Target, a bacterial DUF2480 family protein: MNFTIIDINDMLDKGIFKEDAFIAQAEQIDWALYKDKKILIRGCLSSIIPPWAYMILTGKLAAIAQSIRFGNEHDHIIILRKKNS

Starting nanobody: QVQLVESGGGLVQAGGSLRLSCTASGRTSGLKFMAWFRQAPGKEREFLATVGWDSSFTYYMDSVKGRFTISRDKGKNTVYLQMDSLKPEDTAVYYCTATDRPAGAAGYWGQGTQVTVSS

Backbone model:
């Protein structure tokens, strides 16, 4: 299964989730590159991540991605899938 | 089990305002956030804004920032979307969504409320 990975660990500030740093990074991502991709959002095991952070990632992708999943490559759930038009 | 019901949609002239409401019922004690999406005919769902349930955090997409305001009333299990300076391109069915999952982005959806903005 080929996924394009968004790993929330790459969006931490020195291993810690910080609101302003997360928002700034999310605004700087070129989301158009994810058009029609199957996205896997990998969570963070070592930090508490607010649920709204995952909502922001999903929101940025919702109109453009083919599908959005959360978890890891072996154990994931579907969040949104583009409808066949 | 959470049920979401949107209300407040209607027909409005460009430049006008509407306030949408979304009320949650059922097992609402575990809700983590509520959010608004919209879908125009022939387009994909578009995320608009979210508000945290246990915090005052809010976030807006650029397309609505400065024109729309999300708010909540936890006592009424209700989220609001105040929409000002409406444009014809805001015409869509507006959906609220919520989740009770710590890592989930969306889990429950309402049936939607139609907003039509005429020129």
């Amino acid at each position: 299964m080929n996924f394009t990975i968004i790993d929330i660990n790459d969006m931490l500030d020195k291993g810690i989730f910080k609101e302003d740093a997360f928002i700034a990074q999310a605004e700087q991502i070129d989301w158009a590159l994810y058009k029609d991709k199957k996205i896997l959002i990998r969570g963070c095991l070592s930090s508490i991540i607010p649920p709204w952070a995952y909502m922001i990632l999903t929101g940025k992708l919702a109109a453009i991605a083919q599908s959005i999943r959360f978890g890891n490559e072996h154990d994931h759930i579907i969040i949104l899938r583009k409808k066949n038009s | 089990q959470v049920q979401l019901v949107e209300s407040g949609g209607g027909l409005v002239q460009a430049g006008g305002s509407l306030r949408l409401s979304c009320t949650a019922s059922g097992r609402t004690s575990g809700l983590k956030f509520m959010a608004w999406f919209r879908q125009a005919p022939g387009k994909e769902r578009e995320f608009l804004a979210t508000v945290g349930w246990d915090s005052s955090f809010t976030y807006y997409m650029d397309s609505v920032k400065g024109r729309f305001t999300i708010s909540r009333d936890k006592g009424k299990n209700t989220v609001y979307l105040q929409m000002d300076s409406l444009k014809p391109e805001d015409t869509a069915v507006y959906y609220c969504t919520a989740t009770d999952r710590p890592a989930g982005a969306a889990g429950y959806w309402g049936q939607g409320t139609q907003v039509t903005v005429s020129s």

The site is largely helical. Target P51, W52, M55 and I56 form a hydrophobic patch, with E19, I23, E27 and K60 meeting the nanobody's CDR2, and Y54, T58 and F70 meeting its CDR3. Framework residues also touch the target. Numbering is sequential along each chain, rather than by an antibody scheme.

All structures and effects here are computed, and none has been confirmed by experiment. Each variant makes one or more swaps in the nanobody and is compared with the working design, the best so far, which it replaces only if it does better.

## Variant 1: K32F/F57M

In the K32F/F57M variant, predicted recognition of the target is far poorer. K32 in CDR1 had rested on target P51, and F57 in CDR2 on target E19, I23, W52 and I56. No reliable pose emerges. Flexible methionine may be a poor substitute for a flat ring, though either swap could be responsible.

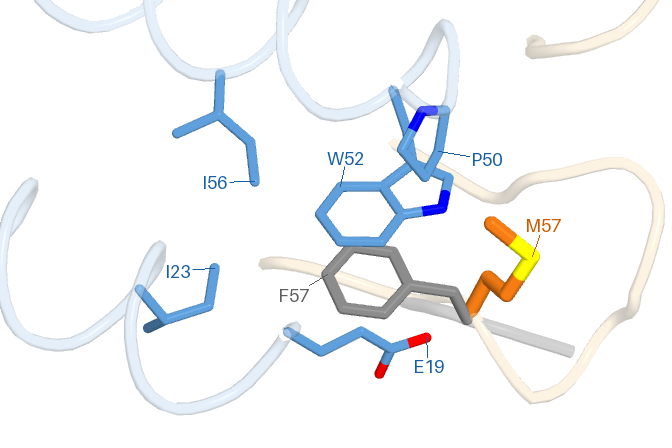
F57M overlaid on the earlier pose near target E19, I23, W52 and I56, with the old side chain gray, the new one orange and target residues blue. In every panel, a dashed line is a polar contact in that particular model; only those that persist from model to model count as bonds in the text.

## Variant 2: T50L

The computed outcome of T50L for engagement of the target is an improvement. In CDR2, threonine touched only target M55, whereas leucine also reaches W52, as binder F33 now does. The added hydrophobic contact seems to outweigh binder A35 and F47 leaving M55. This becomes the working design.

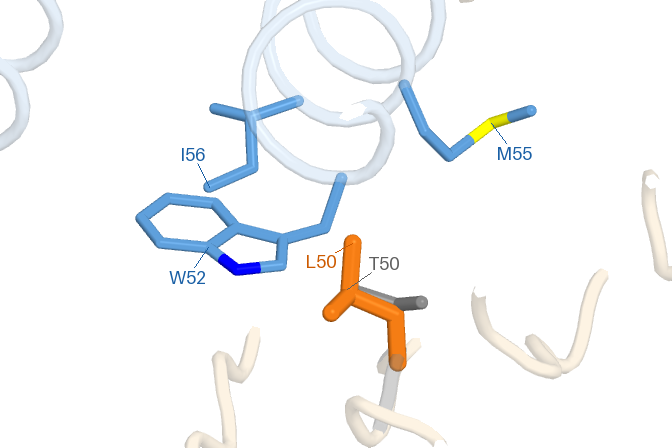
T50L beside target W52, M55 and I56.

## Variant 3: S55T

With S55T, the nanobody is predicted to grip the target about the same. This CDR2 serine only grazed target W52, and threonine makes no lasting contact, so little seems at stake. The swap is not kept.

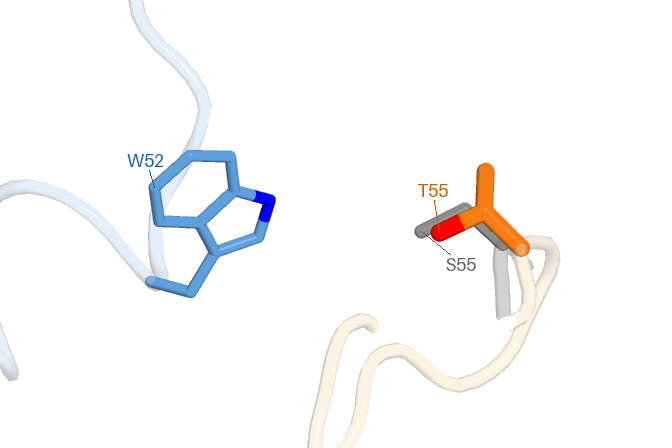
S55T near target W52.

## Variant 4: S55T/Y59D

S55T/Y59D, compared with the working design, is predicted to reduce affinity sharply. Y59 in CDR2 lay against target I23 and I56 and hydrogen-bonded to E27 and K60; now no dependable pose is found. Since S55T alone was neutral, Y59D is the likely cause. Aspartate lacks the ring's reach and could repel target E27.

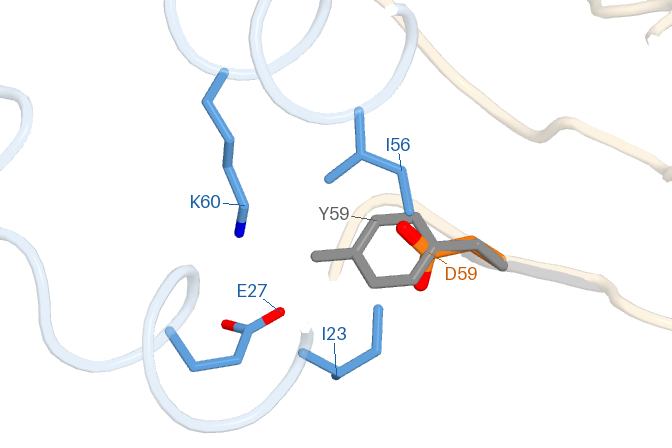
Y59D overlaid on the earlier pose, by target I23, E27, I56 and K60.

## Variant 5: F33N/L50T/G104I

In the F33N/L50T/G104I variant, modelled recognition is better. In CDR3, I104 reaches target I77, where glycine made no stable contact. N33 in CDR1 keeps target P51 and W52 but gives up M55. The restored T50 loses target W52, while binder A35, F47 and A105 all gain M55.

The new hydrophobic pairing and the repacking around target M55 may both help, but credit cannot be divided. All three swaps enter the working design.

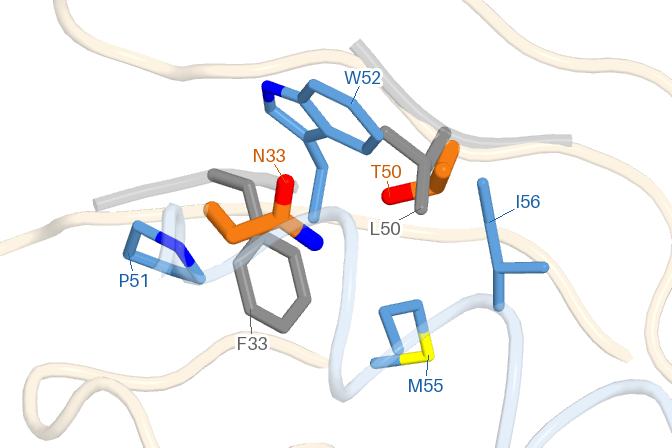
F33N and L50T by target P51, W52, M55 and I56.

## Variant 6: F57L/A103L

The predicted outcome of F57L/A103L is a large loss of engagement. The nanobody shifts, and L57 holds none of the ring's former partners. Position 103 in CDR3 leaves target Y54 and F70 for I6 and I29. Both leucines are hydrophobic, which suggests that shape also matters in at least one of these places.

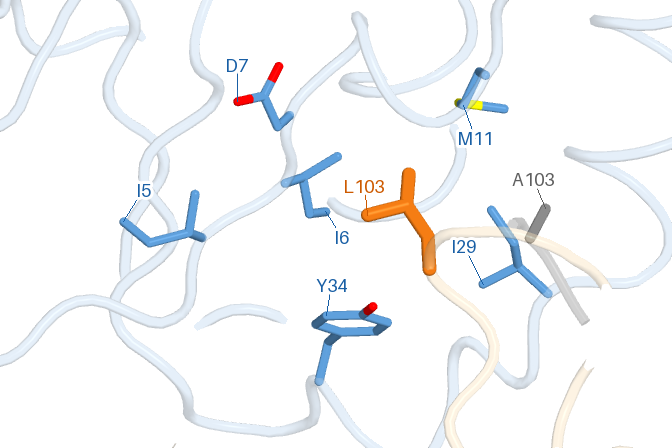
A103L near target I6 and I29, with the old binder overlaid on the new pose.

## Variant 7: A105G

With A105G, the modelled grip on the target is worse. Alanine's methyl group sat against target M55 and T58, which glycine merely brushes. Binder A103 also loses target F70, and new contacts elsewhere do not compensate. The methyl probably fills a small space and steadies CDR3.

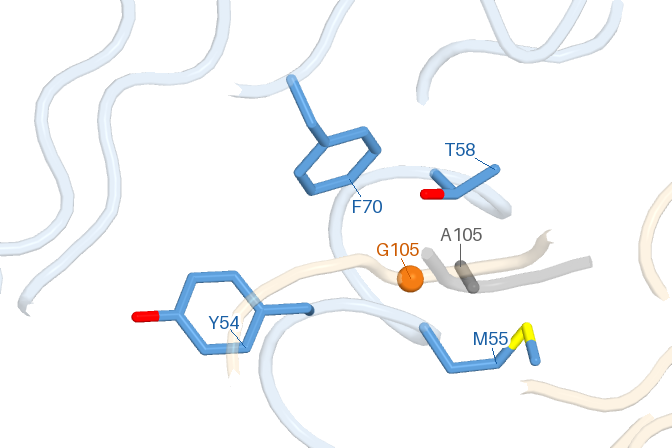
A105G among target Y54, M55, T58 and F70.

## Variant 8: K32F/T50Y

K32F/T50Y is expected to reduce affinity greatly. F32 loses lysine's contact with target P51. Y50 reaches target W52 as well as M55, as leucine did, but binder Y59 stops packing against target K60 and A103 leaves Y54. Either ring may be too bulky for its place.

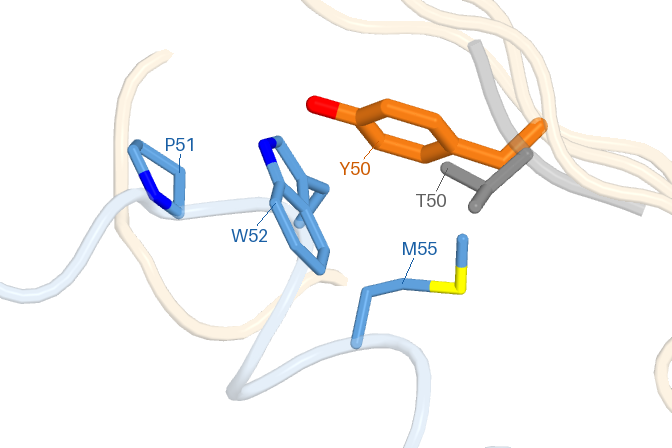
T50Y beside target P51, W52 and M55.

## Variant 9: S29F/F57Y/G107D

In the S29F/F57Y/G107D variant, predicted recognition is much poorer. Positions 29 in CDR1 and 107 in CDR3 make no lasting target contact before or after. Y57 keeps target I23 and W52 but loses E19 and I56. Its added hydroxyl may fit badly here, although that swap is not tested alone.

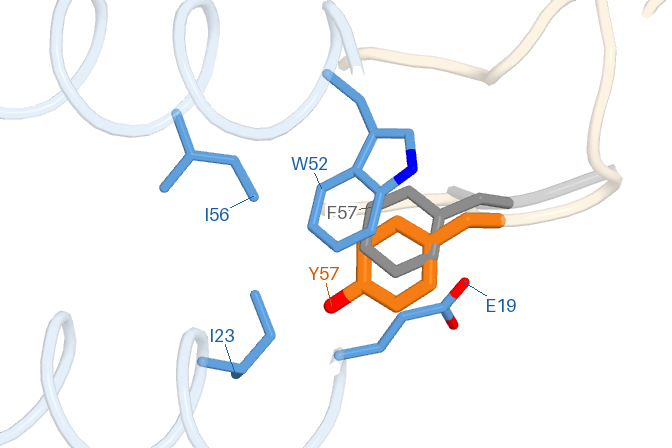
F57Y among target E19, I23, W52 and I56.

## Variant 10: A106G

The computed outcome of A106G is a loss of engagement. This CDR3 alanine lightly touched target M55 and I79; glycine grazes only M55, and binder A103 loses target Y54. With so little direct contact involved, a floppier loop is a plausible explanation.

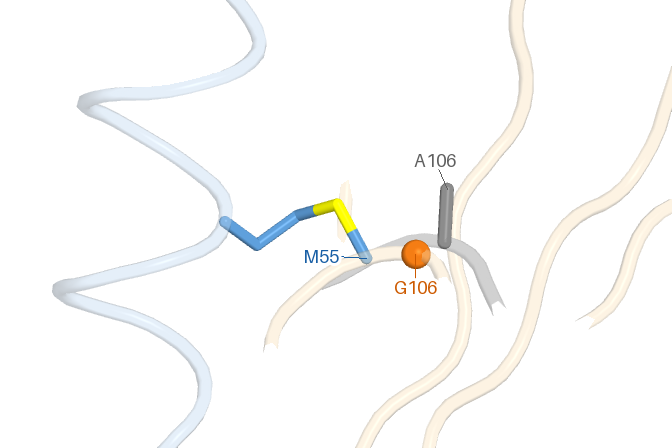
A106G near target M55.

## Variant 11: D100L/G107D

With D100L/G107D, the nanobody is predicted to grip the target better. Neither CDR3 position holds a steady contact before or after, so the contacts do not explain the gain. Moving the negative charge and replacing a glycine might favor a useful loop shape. Both swaps join the working design.

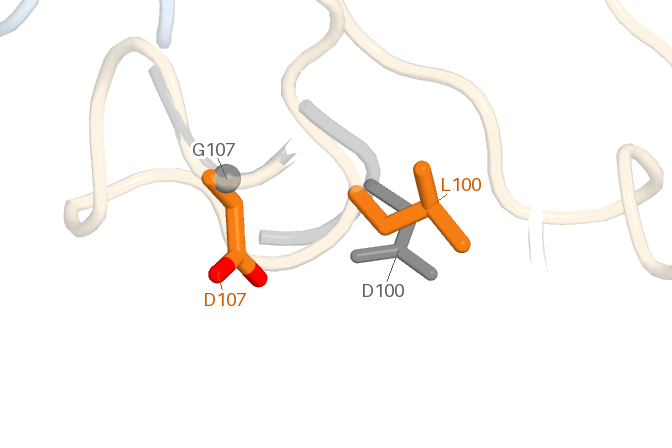
D100L and G107D, with no target residue close enough to draw.

## Variant 12: K32P/F57Y/Y59G

K32P/F57Y/Y59G is predicted to cut affinity severely, and no convincing pose remains. Proline constrains the backbone where K32 met target P51, and tyrosine adds a hydroxyl where F57 met the hydrophobic patch. Glycine removes Y59's hydrogen bonds to target E27 and K60. Any of these could contribute.

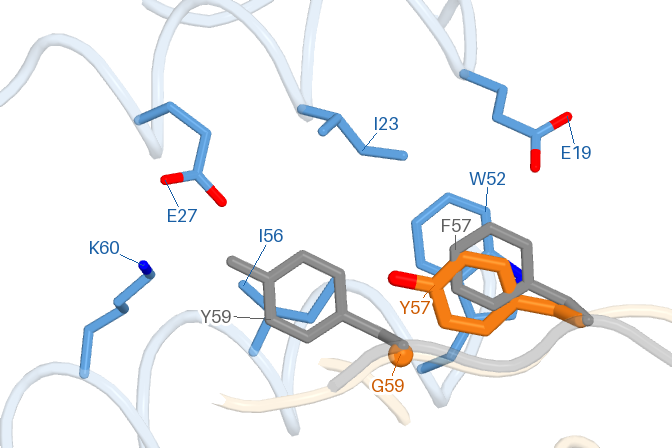
F57Y and Y59G overlaid on the earlier pose, by target E19, I23, E27, W52, I56 and K60.

## Variant 13: T50I/S55Y/A106G

In the T50I/S55Y/A106G variant, computed recognition is far poorer, with no trustworthy pose. T50 had rested on target M55, while S55 skimmed target W52. A106G was already unfavorable on its own, and a large tyrosine might add crowding. Leucine's earlier gain at position 50 cautions against blaming hydrophobicity there.

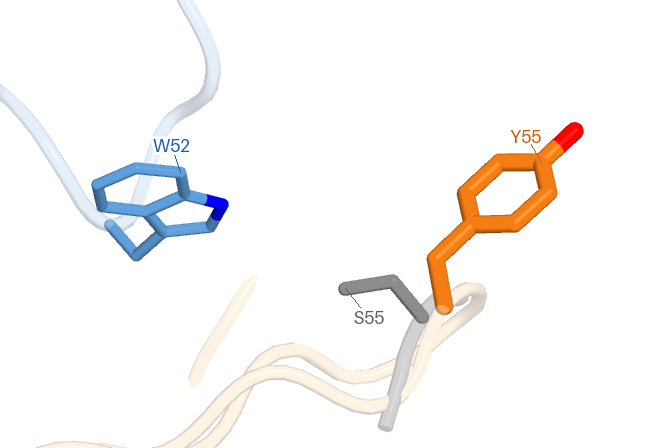
S55Y overlaid on the earlier pose near target W52.

## Variant 14: K32R/S55V/F57L

The modelled outcome of K32R/S55V/F57L is a heavy loss of engagement, and the pose becomes uncertain. Arginine preserves the charge beside target P51, and valine replaces a serine with little contact. Removing the F57 ring from target W52 and its neighbors is therefore the leading suspect.

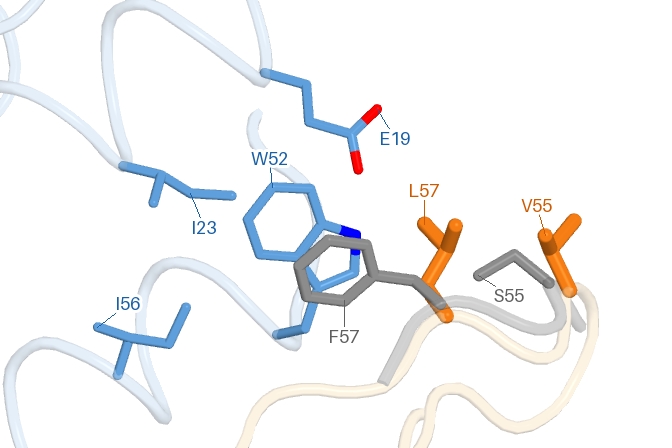
F57L and S55V overlaid on the earlier pose, by target E19, I23, W52 and I56.

## Variant 15: T99S/A105V

With T99S/A105V, the predicted grip is much worse. In CDR3, S99 loses threonine's faint contacts with target P51 and M55. V105 touches target M55 and G59 and makes a backbone hydrogen bond to T58. However, the nanobody shifts, pulling K32 off target P51, and A35 and F37 off M55. Valine may overfill the space that alanine occupied, though T99S could share the blame.

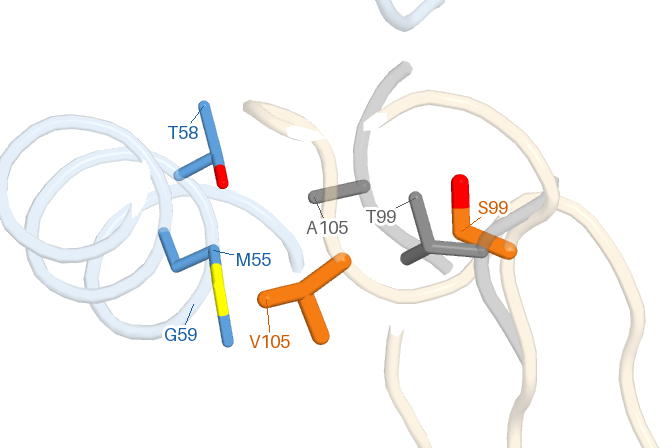
A105V and T99S with target M55, T58 and G59, the old binder overlaid on the new pose.

## Variant 16: R101D

R101D is predicted to reduce affinity for the target. The CDR3 arginine just reached target I77, aspartate does not, and binder A103 loses target Y54. No salt bridge is lost at the interface, so the charge reversal may act through loop shape.

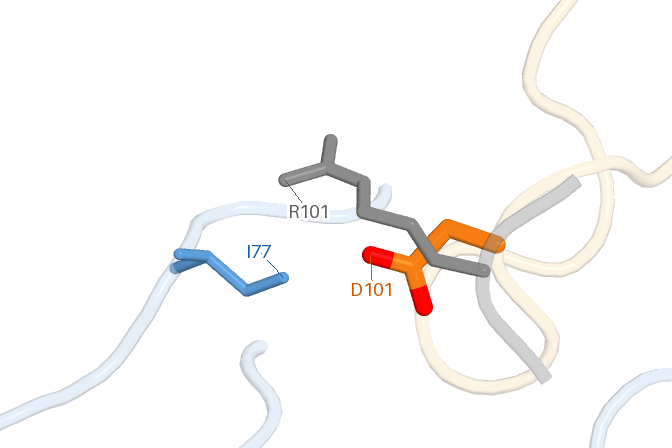
R101D near target I77.

## Variant 17: F57I

In the F57I variant, modelled recognition is far poorer. The contacts with target E19, I23, W52 and I56 vanish, the pose moves, and binder P102 leaves target P51. This single swap suggests that a branched hydrophobic side chain cannot replace the broad aromatic face.

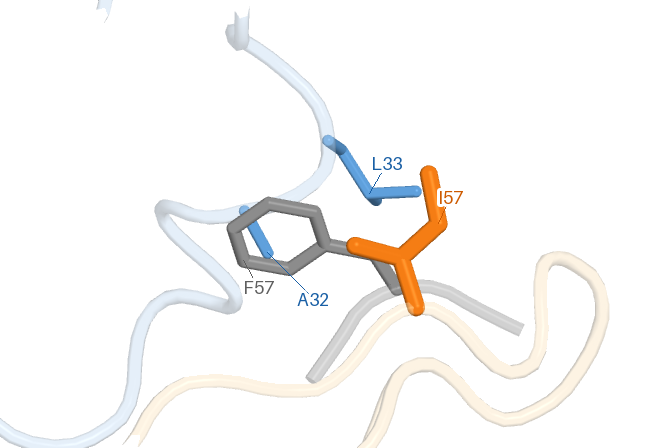
F57I near target A32 and L33, with the old binder overlaid on the new pose.

## Variant 18: F57E

The predicted outcome of F57E is a large loss of engagement, with no credible pose. In the ring's place, glutamate would bring a negative charge against target I23, W52 and I56 and close to acidic E19, probably an unfavorable setting on both counts.

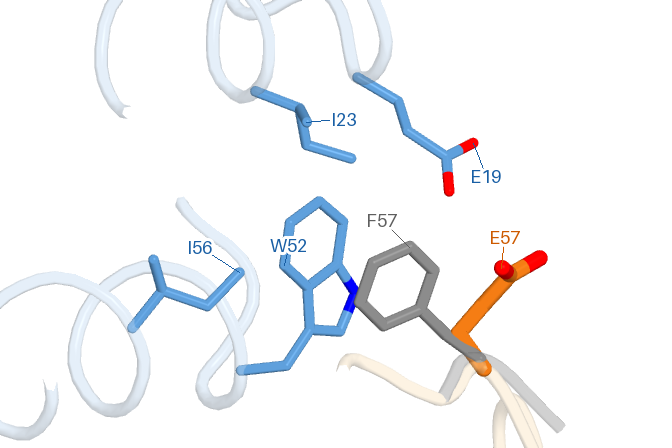
F57E overlaid on the earlier pose among target E19, I23, W52 and I56.

## Variant 19: S56D/F57Y/P102G

With S56D/F57Y/P102G, the computed grip is far worse, and no pose can be trusted. S56 in CDR2 had no regular target contact, but glycine removes the rigid CDR3 proline from target P51, and the F57 ring again gains a hydroxyl. Their effects cannot be separated.

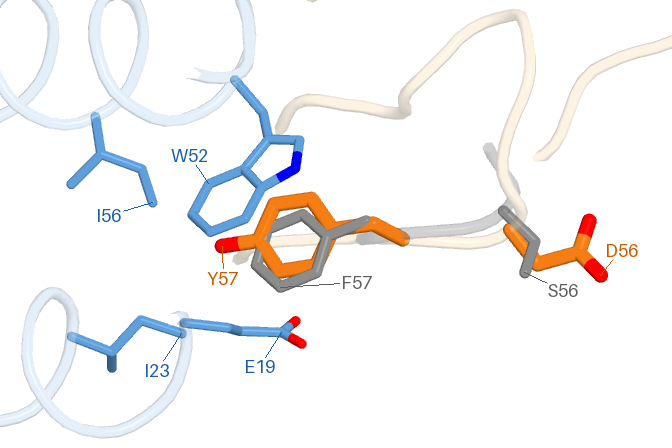
F57Y and S56D overlaid on the earlier pose, by target E19, I23, W52 and I56.

## What the target wants

The best design is variant 11, which differs from the start by F33N/D100L/G104I/G107D. Its modelled interface is confident, and it is predicted to bind far better than the starting nanobody.

Final sequence: QVQLVESGGGLVQAGGSLRLSCTASGRTSGLKNMAWFRQAPGKEREFLATVGWDSSFTYYMDSVKGRFTISRDKGKNTVYLQMDSLKPEDTAVYYCTATLRPAIAADYWGQGTQVTVSS

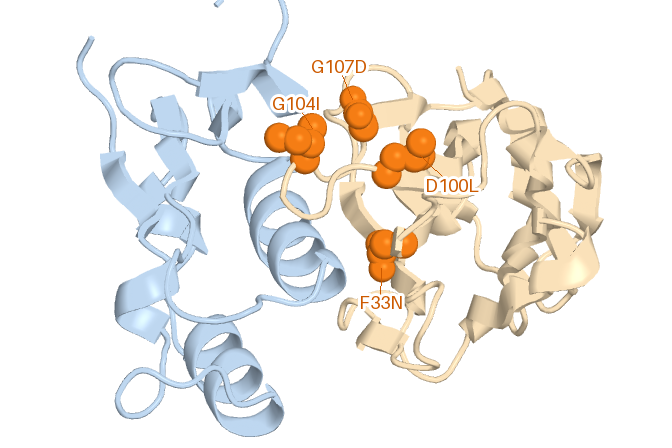
The final complex, with the target pale blue, the nanobody pale orange and side chains that differ from the start as orange spheres.

The predictions favor phenylalanine at binder position 57, against target E19, I23, W52 and I56. Every variant replacing it does far worse, even with tyrosine. They also favor keeping Y59, which combines a packing ring with hydrogen bonds to target E27 and K60. Target M55 is best surrounded by binder A35, F37, F47, T50 and A105. Position 50 can also take leucine, at least alongside F33.

In CDR3, the predictions favor A103 against target Y54 and F70, hydrophobic I104 against F70 and I77, and L100 together with D107, though these residues are only tested in combinations. Binder K32 and P102 against target P51 look worth keeping, with the same caveat. Avoid glycine at 105 or 106 and aspartate at 59 or 101, and be wary of extra bulk at 103 or 105, where a new contact may come at the cost of the whole pose.